Scientist: What surface of the target does this binder cover?

Colleague: A patch of strands and adjoining loops on YaaA, an S4 domain-containing protein from Bacillota. All structures and binding effects here are computed, with no experimental test.

Scientist: The target sequence is: MHEPEKIHIETDYILLGQFIKLLNVLDSGGMVKAFLQDRGVLVNSEPEHRRGRKLYPGDVIKMEDIGTYVVTRD

The starting design, a helical minibinder of 90 residues, is: SEQFRELRKALRLLRKRVKDDDDRRHILKAFSQYEVGVDPKKLKKSLKRLRKRMKKVDKKAAEVFEILEKALERGDDKAAVFKELVRVLQ

Modelled complex:
Amino acid sequence: MHEPEKIHIETDYILLGQFIKLLNVLDSGGMVKAFLQDRGVLVNSEPEHRRGRKLYPGDVIKMEDIGTYVVTRD
Amino acid sequence: SEQFRELRKALRLLRKRVKDDDDRRHILKAFSQYEVGVDPKKLKKSLKRLRKRMKKVDKKAAEVFEILEKALERGDDKAAVFKELVRVLQ
């Protein structure tokens, strides 16, 4: 398995849409919206399509053809 | 193998016994962390905690968690276990 990239947050959580923008792996907000509507991401192995999904420390995010990430606060 | 068949049977009982959505999500999160190697010790701790809680209300569910804990200690096929667990708990 590939090693996840750790993404540090300084708050109690971050919204999935904010997380994807933070990664800067899609060229525009329209691409982020379209990506979530079409493919979604896996949050802890469950499909998620909502930009407003809260992501907490320890959550594992897998984005098809992009990468695997884990949210950290420390 | 015969050990994997026992594990698969135990995982199917898990779906039947774990009805709380918070418990289900907690297990999936712990296994997702384990699959990517983030903190493998957390999975053992989470399973042990769930086993102890379930022993008070559902001894058969506690037995399922004990089987999972033992499978992890033996080093059973991690990918196959994860795949089956996700299928069962989704």
């Amino acid at each position: 398995m590939h090693e996840p990239e750790k993404i540090h947050i300084e708050t109690d959580y971050i919204l999935l849409g904010q997380f994807i923008k933070l990664l800067n792996v899609l060229d525009s907000g329209g691409m982020v919206k379209a990506f979530l509507q079409d493919r979604g991401v896996l949050v802890n192995s469950e499909p998620e399509h909502r930009r407003g999904r809260k992501l907490y420390p320890g959550d594992v995010i897998k984005m098809e053809d992009i990468g695997t990430y884990v949210v950290t606060r420390d | 193998s015969e050990q994997f068949r026992e594990l698969r049977k135990a995982l199917r009982l898990l779906r039947k016994r774990v009805k709380d959505d918070d418990d289900r999500r907690h297990i999936l999160k712990a296994f997702s962390q384990y699959e990517v190697g983030v903190d493998p010790k957390k999975l053992k701790k989470s399973l042990k905690r769930l086993r102890k809680r379930m022993k008070k209300v559902d001894k058969k569910a506690a037995e399922v968690f004990e089987i999972l804990e033992k499978a992890l200690e033996r080093g059973d096929d991690k990918a196959a276990v994860f795949k089956e667990l996700v299928r069962v708990l989704q």

What does E35W do in the binder's second helix?

Colleague: Computed binding goes down sharply. The binder's Glu35 forms a salt bridge with target Lys62, and with tryptophan there is no reliable binding pose. Lost charge pairing and added bulk are both plausible causes.

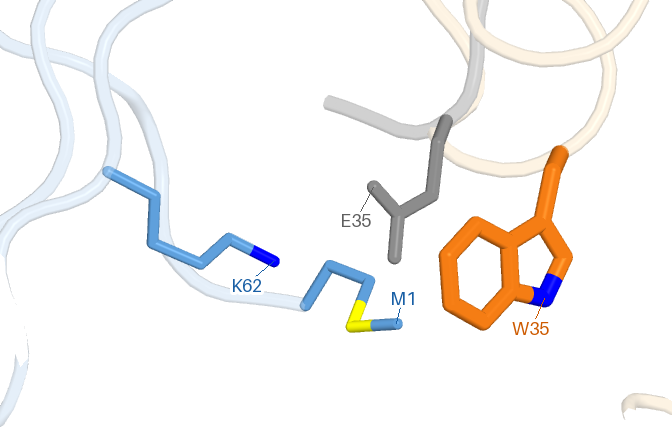
E35W, overlaid on the earlier pose near target Met1 and Lys62, with the old side chain gray, the new one orange and target residues blue. These views use one predicted model apiece and draw its polar contacts as dashes; some don't hold up in repeat predictions, and the text doesn't count them.

Scientist: What about L28S/V86R, in helices 2 and 5?

Colleague: That candidate is far superior by the score and becomes the working design. Leu28 rests against target Glu46, whereas serine only grazes Glu46 and Asn44. Val86 touches target Ser45, but arginine finds no lasting partner. Meanwhile, binder Phe4 gains contact with target Leu42 and Lys62, and binder Arg15 forms a salt bridge to Glu46. Removing leucine may make room for that bridge, though neither mutation can be credited alone.

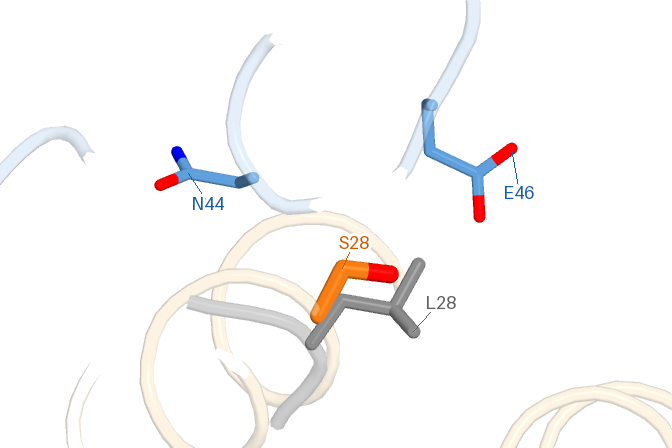
L28S beside target Asn44 and Glu46.

Scientist: And K29H/V36A, both in helix 2?

Colleague: Computed binding drops steeply. Lys29 lies against target Asn44, Gly58 and Asp59, pairing with Asp59's charge and hydrogen bonding to the backbone of target Pro57. Val36 covers target Pro4 and Val60. The candidate cannot be placed with confidence, perhaps because both polar and hydrophobic contacts suffer.

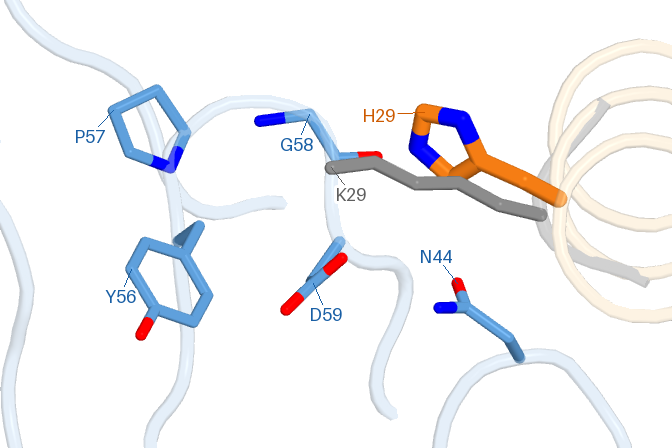
K29H with target Asn44, Pro57, Gly58 and Asp59.

Scientist: How does R15Y/Q33H fare, in helices 1 and 2?

Colleague: It is far inferior by the score. His33 keeps glutamine's hydrogen bond to the backbone of target Gly58, but Tyr15 replaces the salt bridge to target Glu46 with a hydrogen bond. Binder Arg8 gains contact with target Pro47, while binder Lys29 and Val38 lose their packing against target Asp59 and Val70, respectively. The missing charge may matter, but its effect is not isolated.

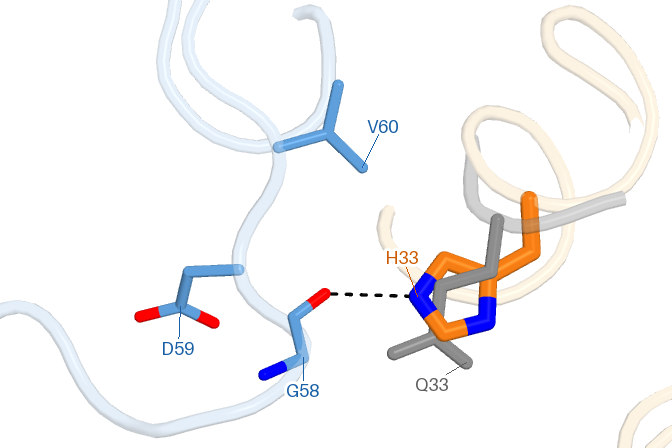
Q33H near target Gly58, Asp59 and Val60.

Scientist: What happens with Q3E/K29R?

Colleague: Computed binding goes down. Position 3, in helix 1, makes no persistent target contact either way. Arg29 retains the salt bridge to target Asp59, but loses lysine's close packing there and its hydrogen bond to target Pro57. That could explain the decline, although the added negative charge at position 3 may contribute.

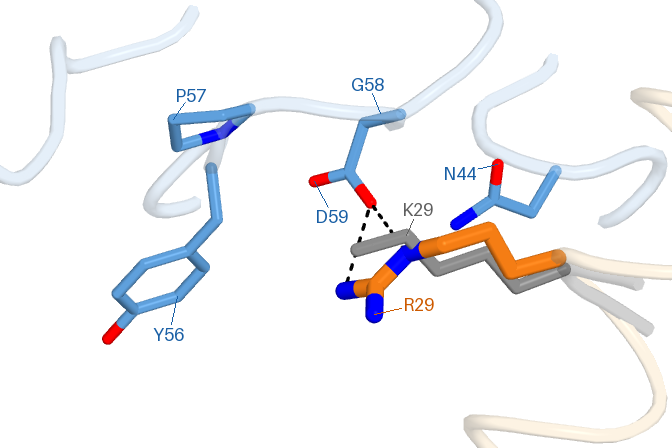
K29R among target Asn44, Pro57, Gly58 and Asp59.

Scientist: And Q33N by itself?

Colleague: By the score, it is much inferior. Asparagine has the same amide on a side chain one carbon shorter. It only brushes target Gly58 and Val60, and the backbone hydrogen bond disappears, suggesting that reach matters. Added packing between binder Arg15 and target Glu46 does not compensate.

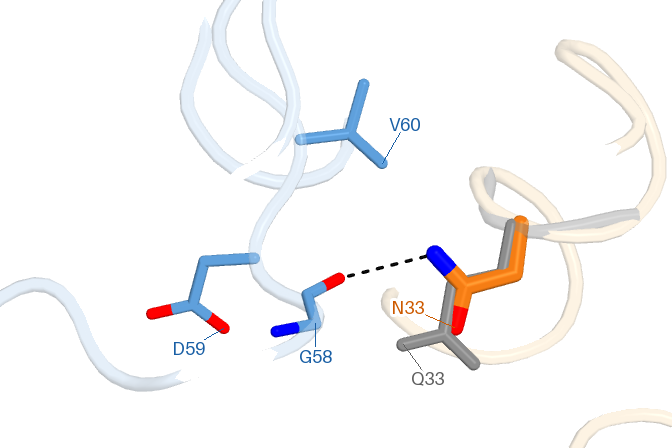
Q33N beside target Gly58, Asp59 and Val60.

Scientist: What comes of L7Q/Q33A?

Colleague: A large fall in computed binding, with no dependable pose. Leu7, in helix 1, only skims target Ser45, while alanine cannot supply Gln33's side-chain hydrogen bond to target Gly58. That fits the Q33N result, though a polar residue at position 7 could also hurt.

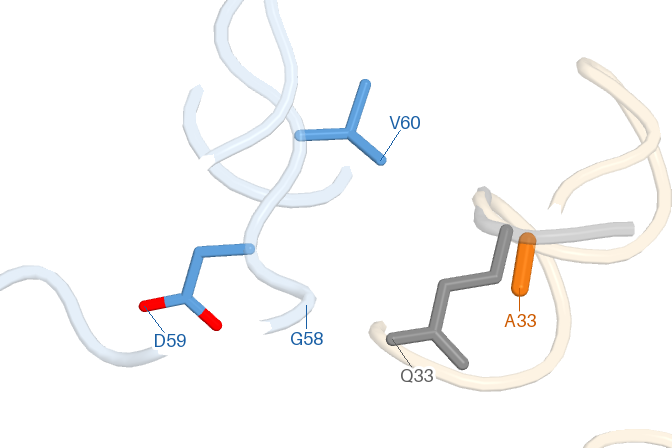
Q33A with target Gly58, Asp59 and Val60.

Scientist: How about K29Y?

Colleague: This candidate is far inferior by the score. The lysine's contacts around target Asp59 give way to an uncertain binding arrangement. A rigid, neutral ring probably cannot substitute for a flexible chain with a positive tip.

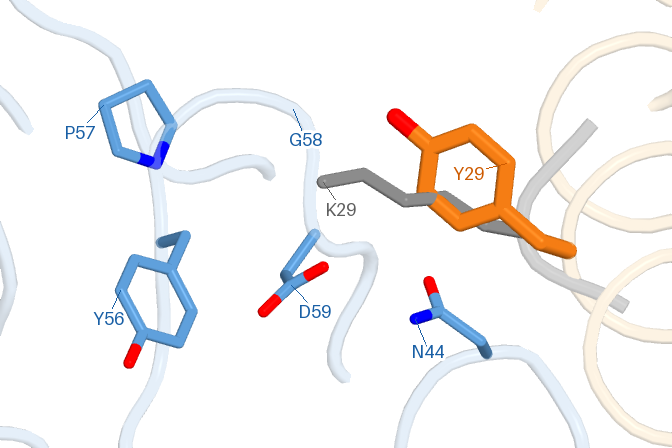
K29Y near target Asn44, Pro57, Gly58 and Asp59.

Scientist: And K29S?

Colleague: Computed binding goes down, though less than with tyrosine. Serine gives up the salt bridge to target Asp59 but hydrogen bonds to the backbone of target Gly58. Other contacts shift: binder Arg25 meets target Tyr56, for example, while binder Phe4 leaves target Lys62. A small residue seems easier to accommodate than a ring, without replacing what lysine offers.

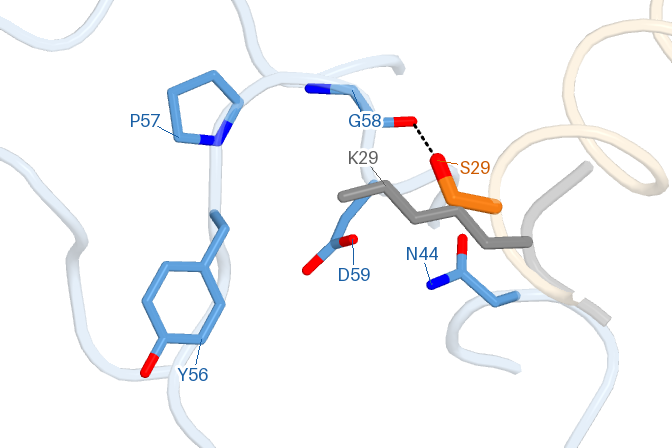
K29S alongside target Asn44, Tyr56, Gly58 and Asp59.

Scientist: What does F4N/V38G do, in helix 1 and a loop?

Colleague: It lowers computed binding greatly. Phe4 sits against target Leu42 and Lys62; asparagine touches and hydrogen bonds to Lys62 but loses Leu42. Glycine gives up Val38's contact with target Val70. Both mutations remove hydrophobic packing, which the new hydrogen bond apparently cannot offset.

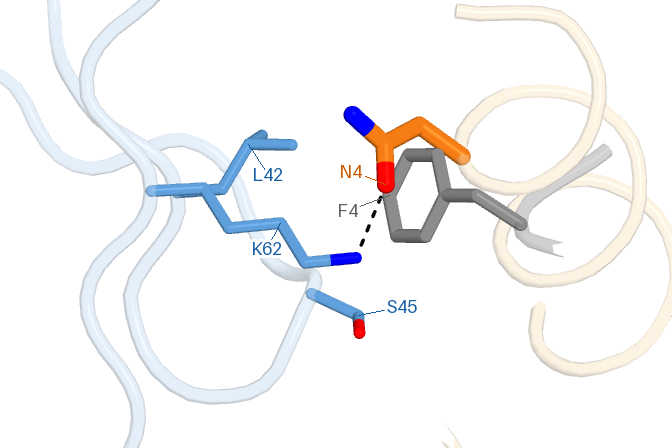
F4N with target Leu42, Ser45 and Lys62.

Scientist: How does R15N/S32M compare?

Colleague: It is greatly inferior by the score, and no trustworthy pose emerges. Asparagine lacks Arg15's charge for pairing with target Glu46. Ser32, in helix 2, nestles against target Asn44 and Val60, hydrogen bonding to the backbones of Asn44 and Ser45 and to Ser45's side chain. Methionine may be too bulky there, but the two effects cannot be separated.

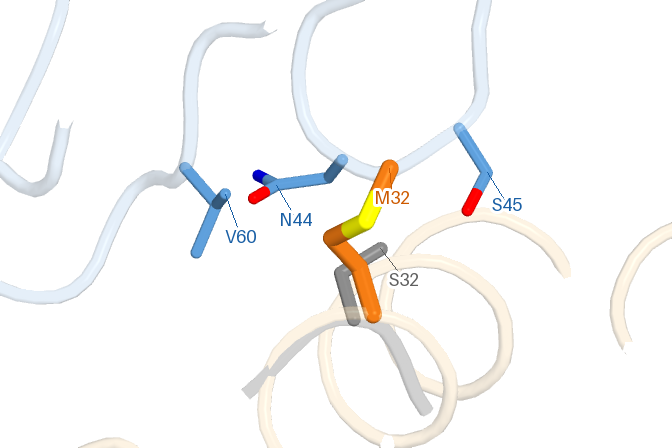
S32M among target Asn44, Ser45 and Val60.

Scientist: And Q33Y/E35R?

Colleague: Computed binding goes far down, leaving the binder's placement unresolved. Tyrosine puts a large ring where glutamine bonds to target Gly58, and arginine puts positive charge where glutamate pairs with target Lys62. Crowding, repulsion or both could be responsible.

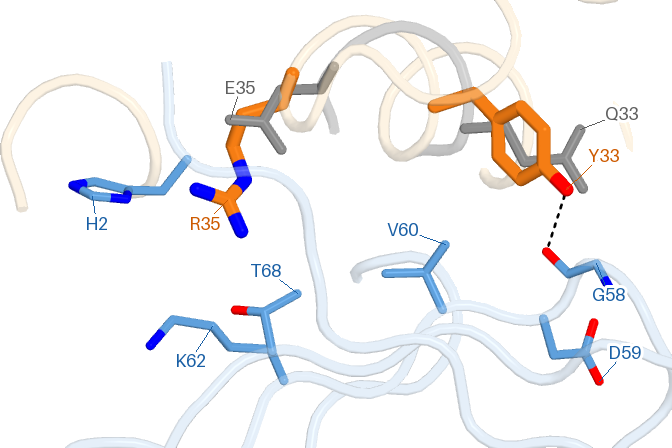
Q33Y/E35R near target Gly58, Val60 and Lys62.

Scientist: What about A30V, in helix 2?

Colleague: Computed binding is essentially unchanged, so alanine stays. Neither residue makes sustained contact with the target, which probably explains the tolerance.

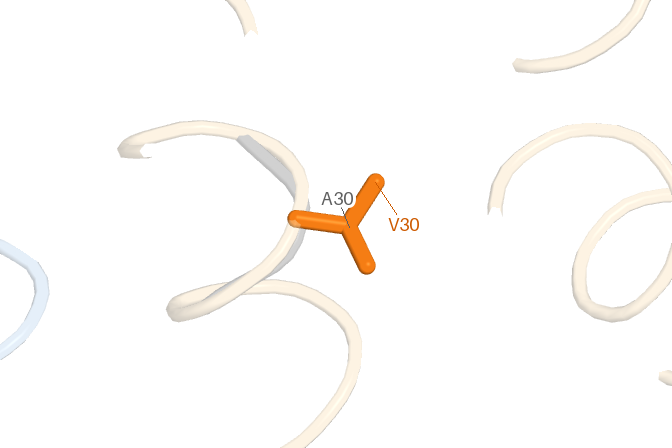
A30V, with no target residue close enough to draw.

Scientist: What follows from S28Q?

Colleague: The candidate is inferior by the score. Where serine makes only glancing contact, glutamine hydrogen bonds to target Glu46 and the backbone of target Asn44. However, binder Arg15 loses its salt bridge to Glu46. The bridge is also absent in the starting design with Leu28, so larger side chains here may obstruct it.

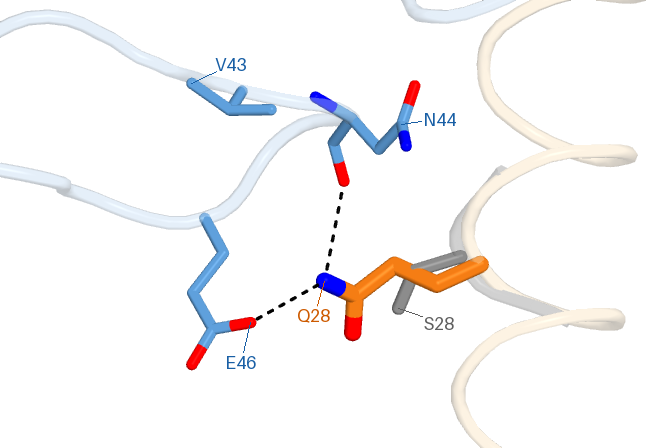
S28Q beside target Val43, Asn44 and Glu46.

Scientist: And R25Y, in helix 2?

Colleague: Computed binding goes up, and this becomes the working design. Arg25 has no consistent target partner, whereas tyrosine lies against target Asp59 and hydrogen bonds to it. Binder Arg15 and Ser28 also settle against target Glu46 and Asn44, respectively. The ring and hydroxyl appear to extend the interface while leaving Lys29's contacts intact.

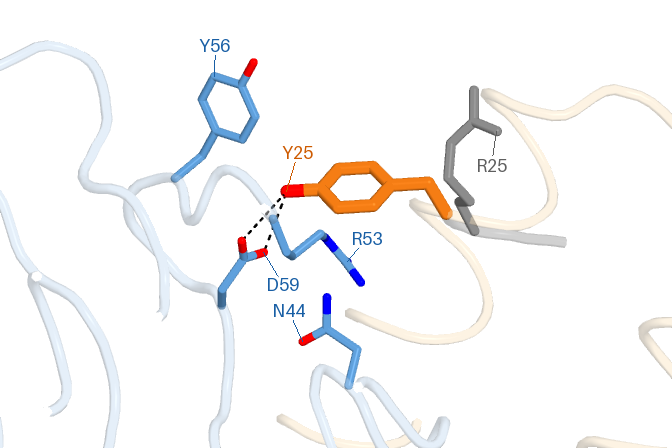
R25Y with target Asn44, Arg53, Tyr56 and Asp59.

Scientist: What does K29R do on that background?

Colleague: The two are about level by the score, so lysine stays. Arginine here reproduces lysine's contacts, including the salt bridge to target Asp59 and the hydrogen bond to target Pro57. The contrast with Q3E/K29R could reflect either the absence of Glu3 or the presence of Tyr25 in the binder.

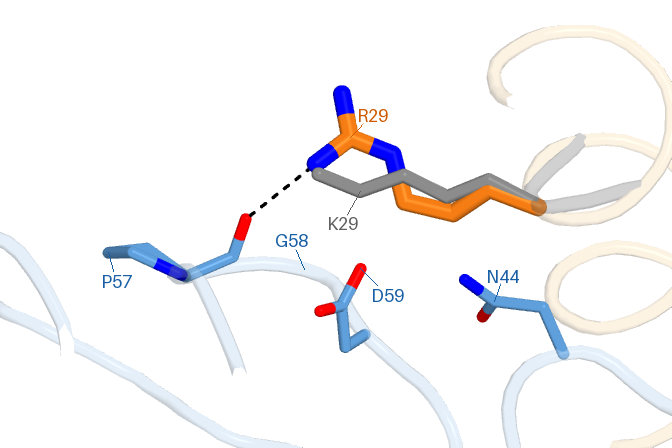
K29R near target Asn44, Pro57, Gly58 and Asp59.

Scientist: Which design is best overall?

Colleague: The one carrying R25Y/L28S/V86R, which is far superior to the start by the score and has a confidently predicted interface. Its sequence is: SEQFRELRKALRLLRKRVKDDDDRYHISKAFSQYEVGVDPKKLKKSLKRLRKRMKKVDKKAAEVFEILEKALERGDDKAAVFKELRRVLQ

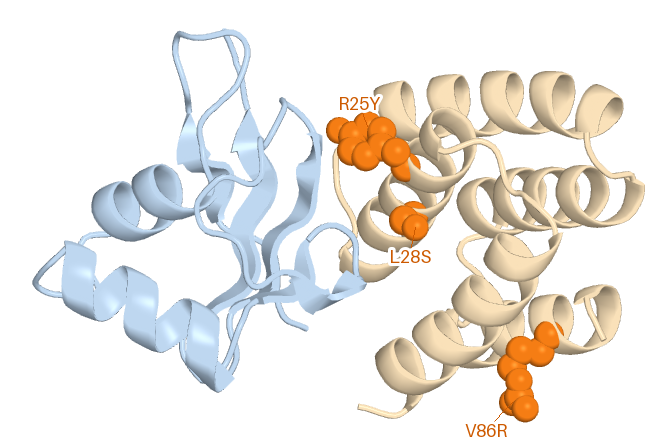
The whole final complex, with the target pale blue, the binder pale orange and side chains that differ from the start as orange spheres.

Scientist: So what does this target want from a binder?

Colleague: The predictions favor an interface carried by helix 2 and supported by helix 1. Charges match at three places: binder Arg15 with target Glu46, binder Lys29 with target Asp59, and binder Glu35 with target Lys62. Arginine can also serve at 29, at least alongside binder Tyr25, which adds its own contact with Asp59.

They also favor small serines at binder positions 28 and 32, and a hydrogen bond donor at 33 with glutamine's reach to target Gly58. Hydrophobic contact comes from binder Phe4 on target Leu42, and binder Val36 on target Pro4 and Val60. Support for positions 4, 15, 32 and 36 is less direct, since they change only in paired mutations.

The predictions argue against rings or a short side chain at 29, shortening 33, giving up the negative charge at 35, and enlarging 28, where new hydrogen bonds can come at the expense of a neighboring salt bridge.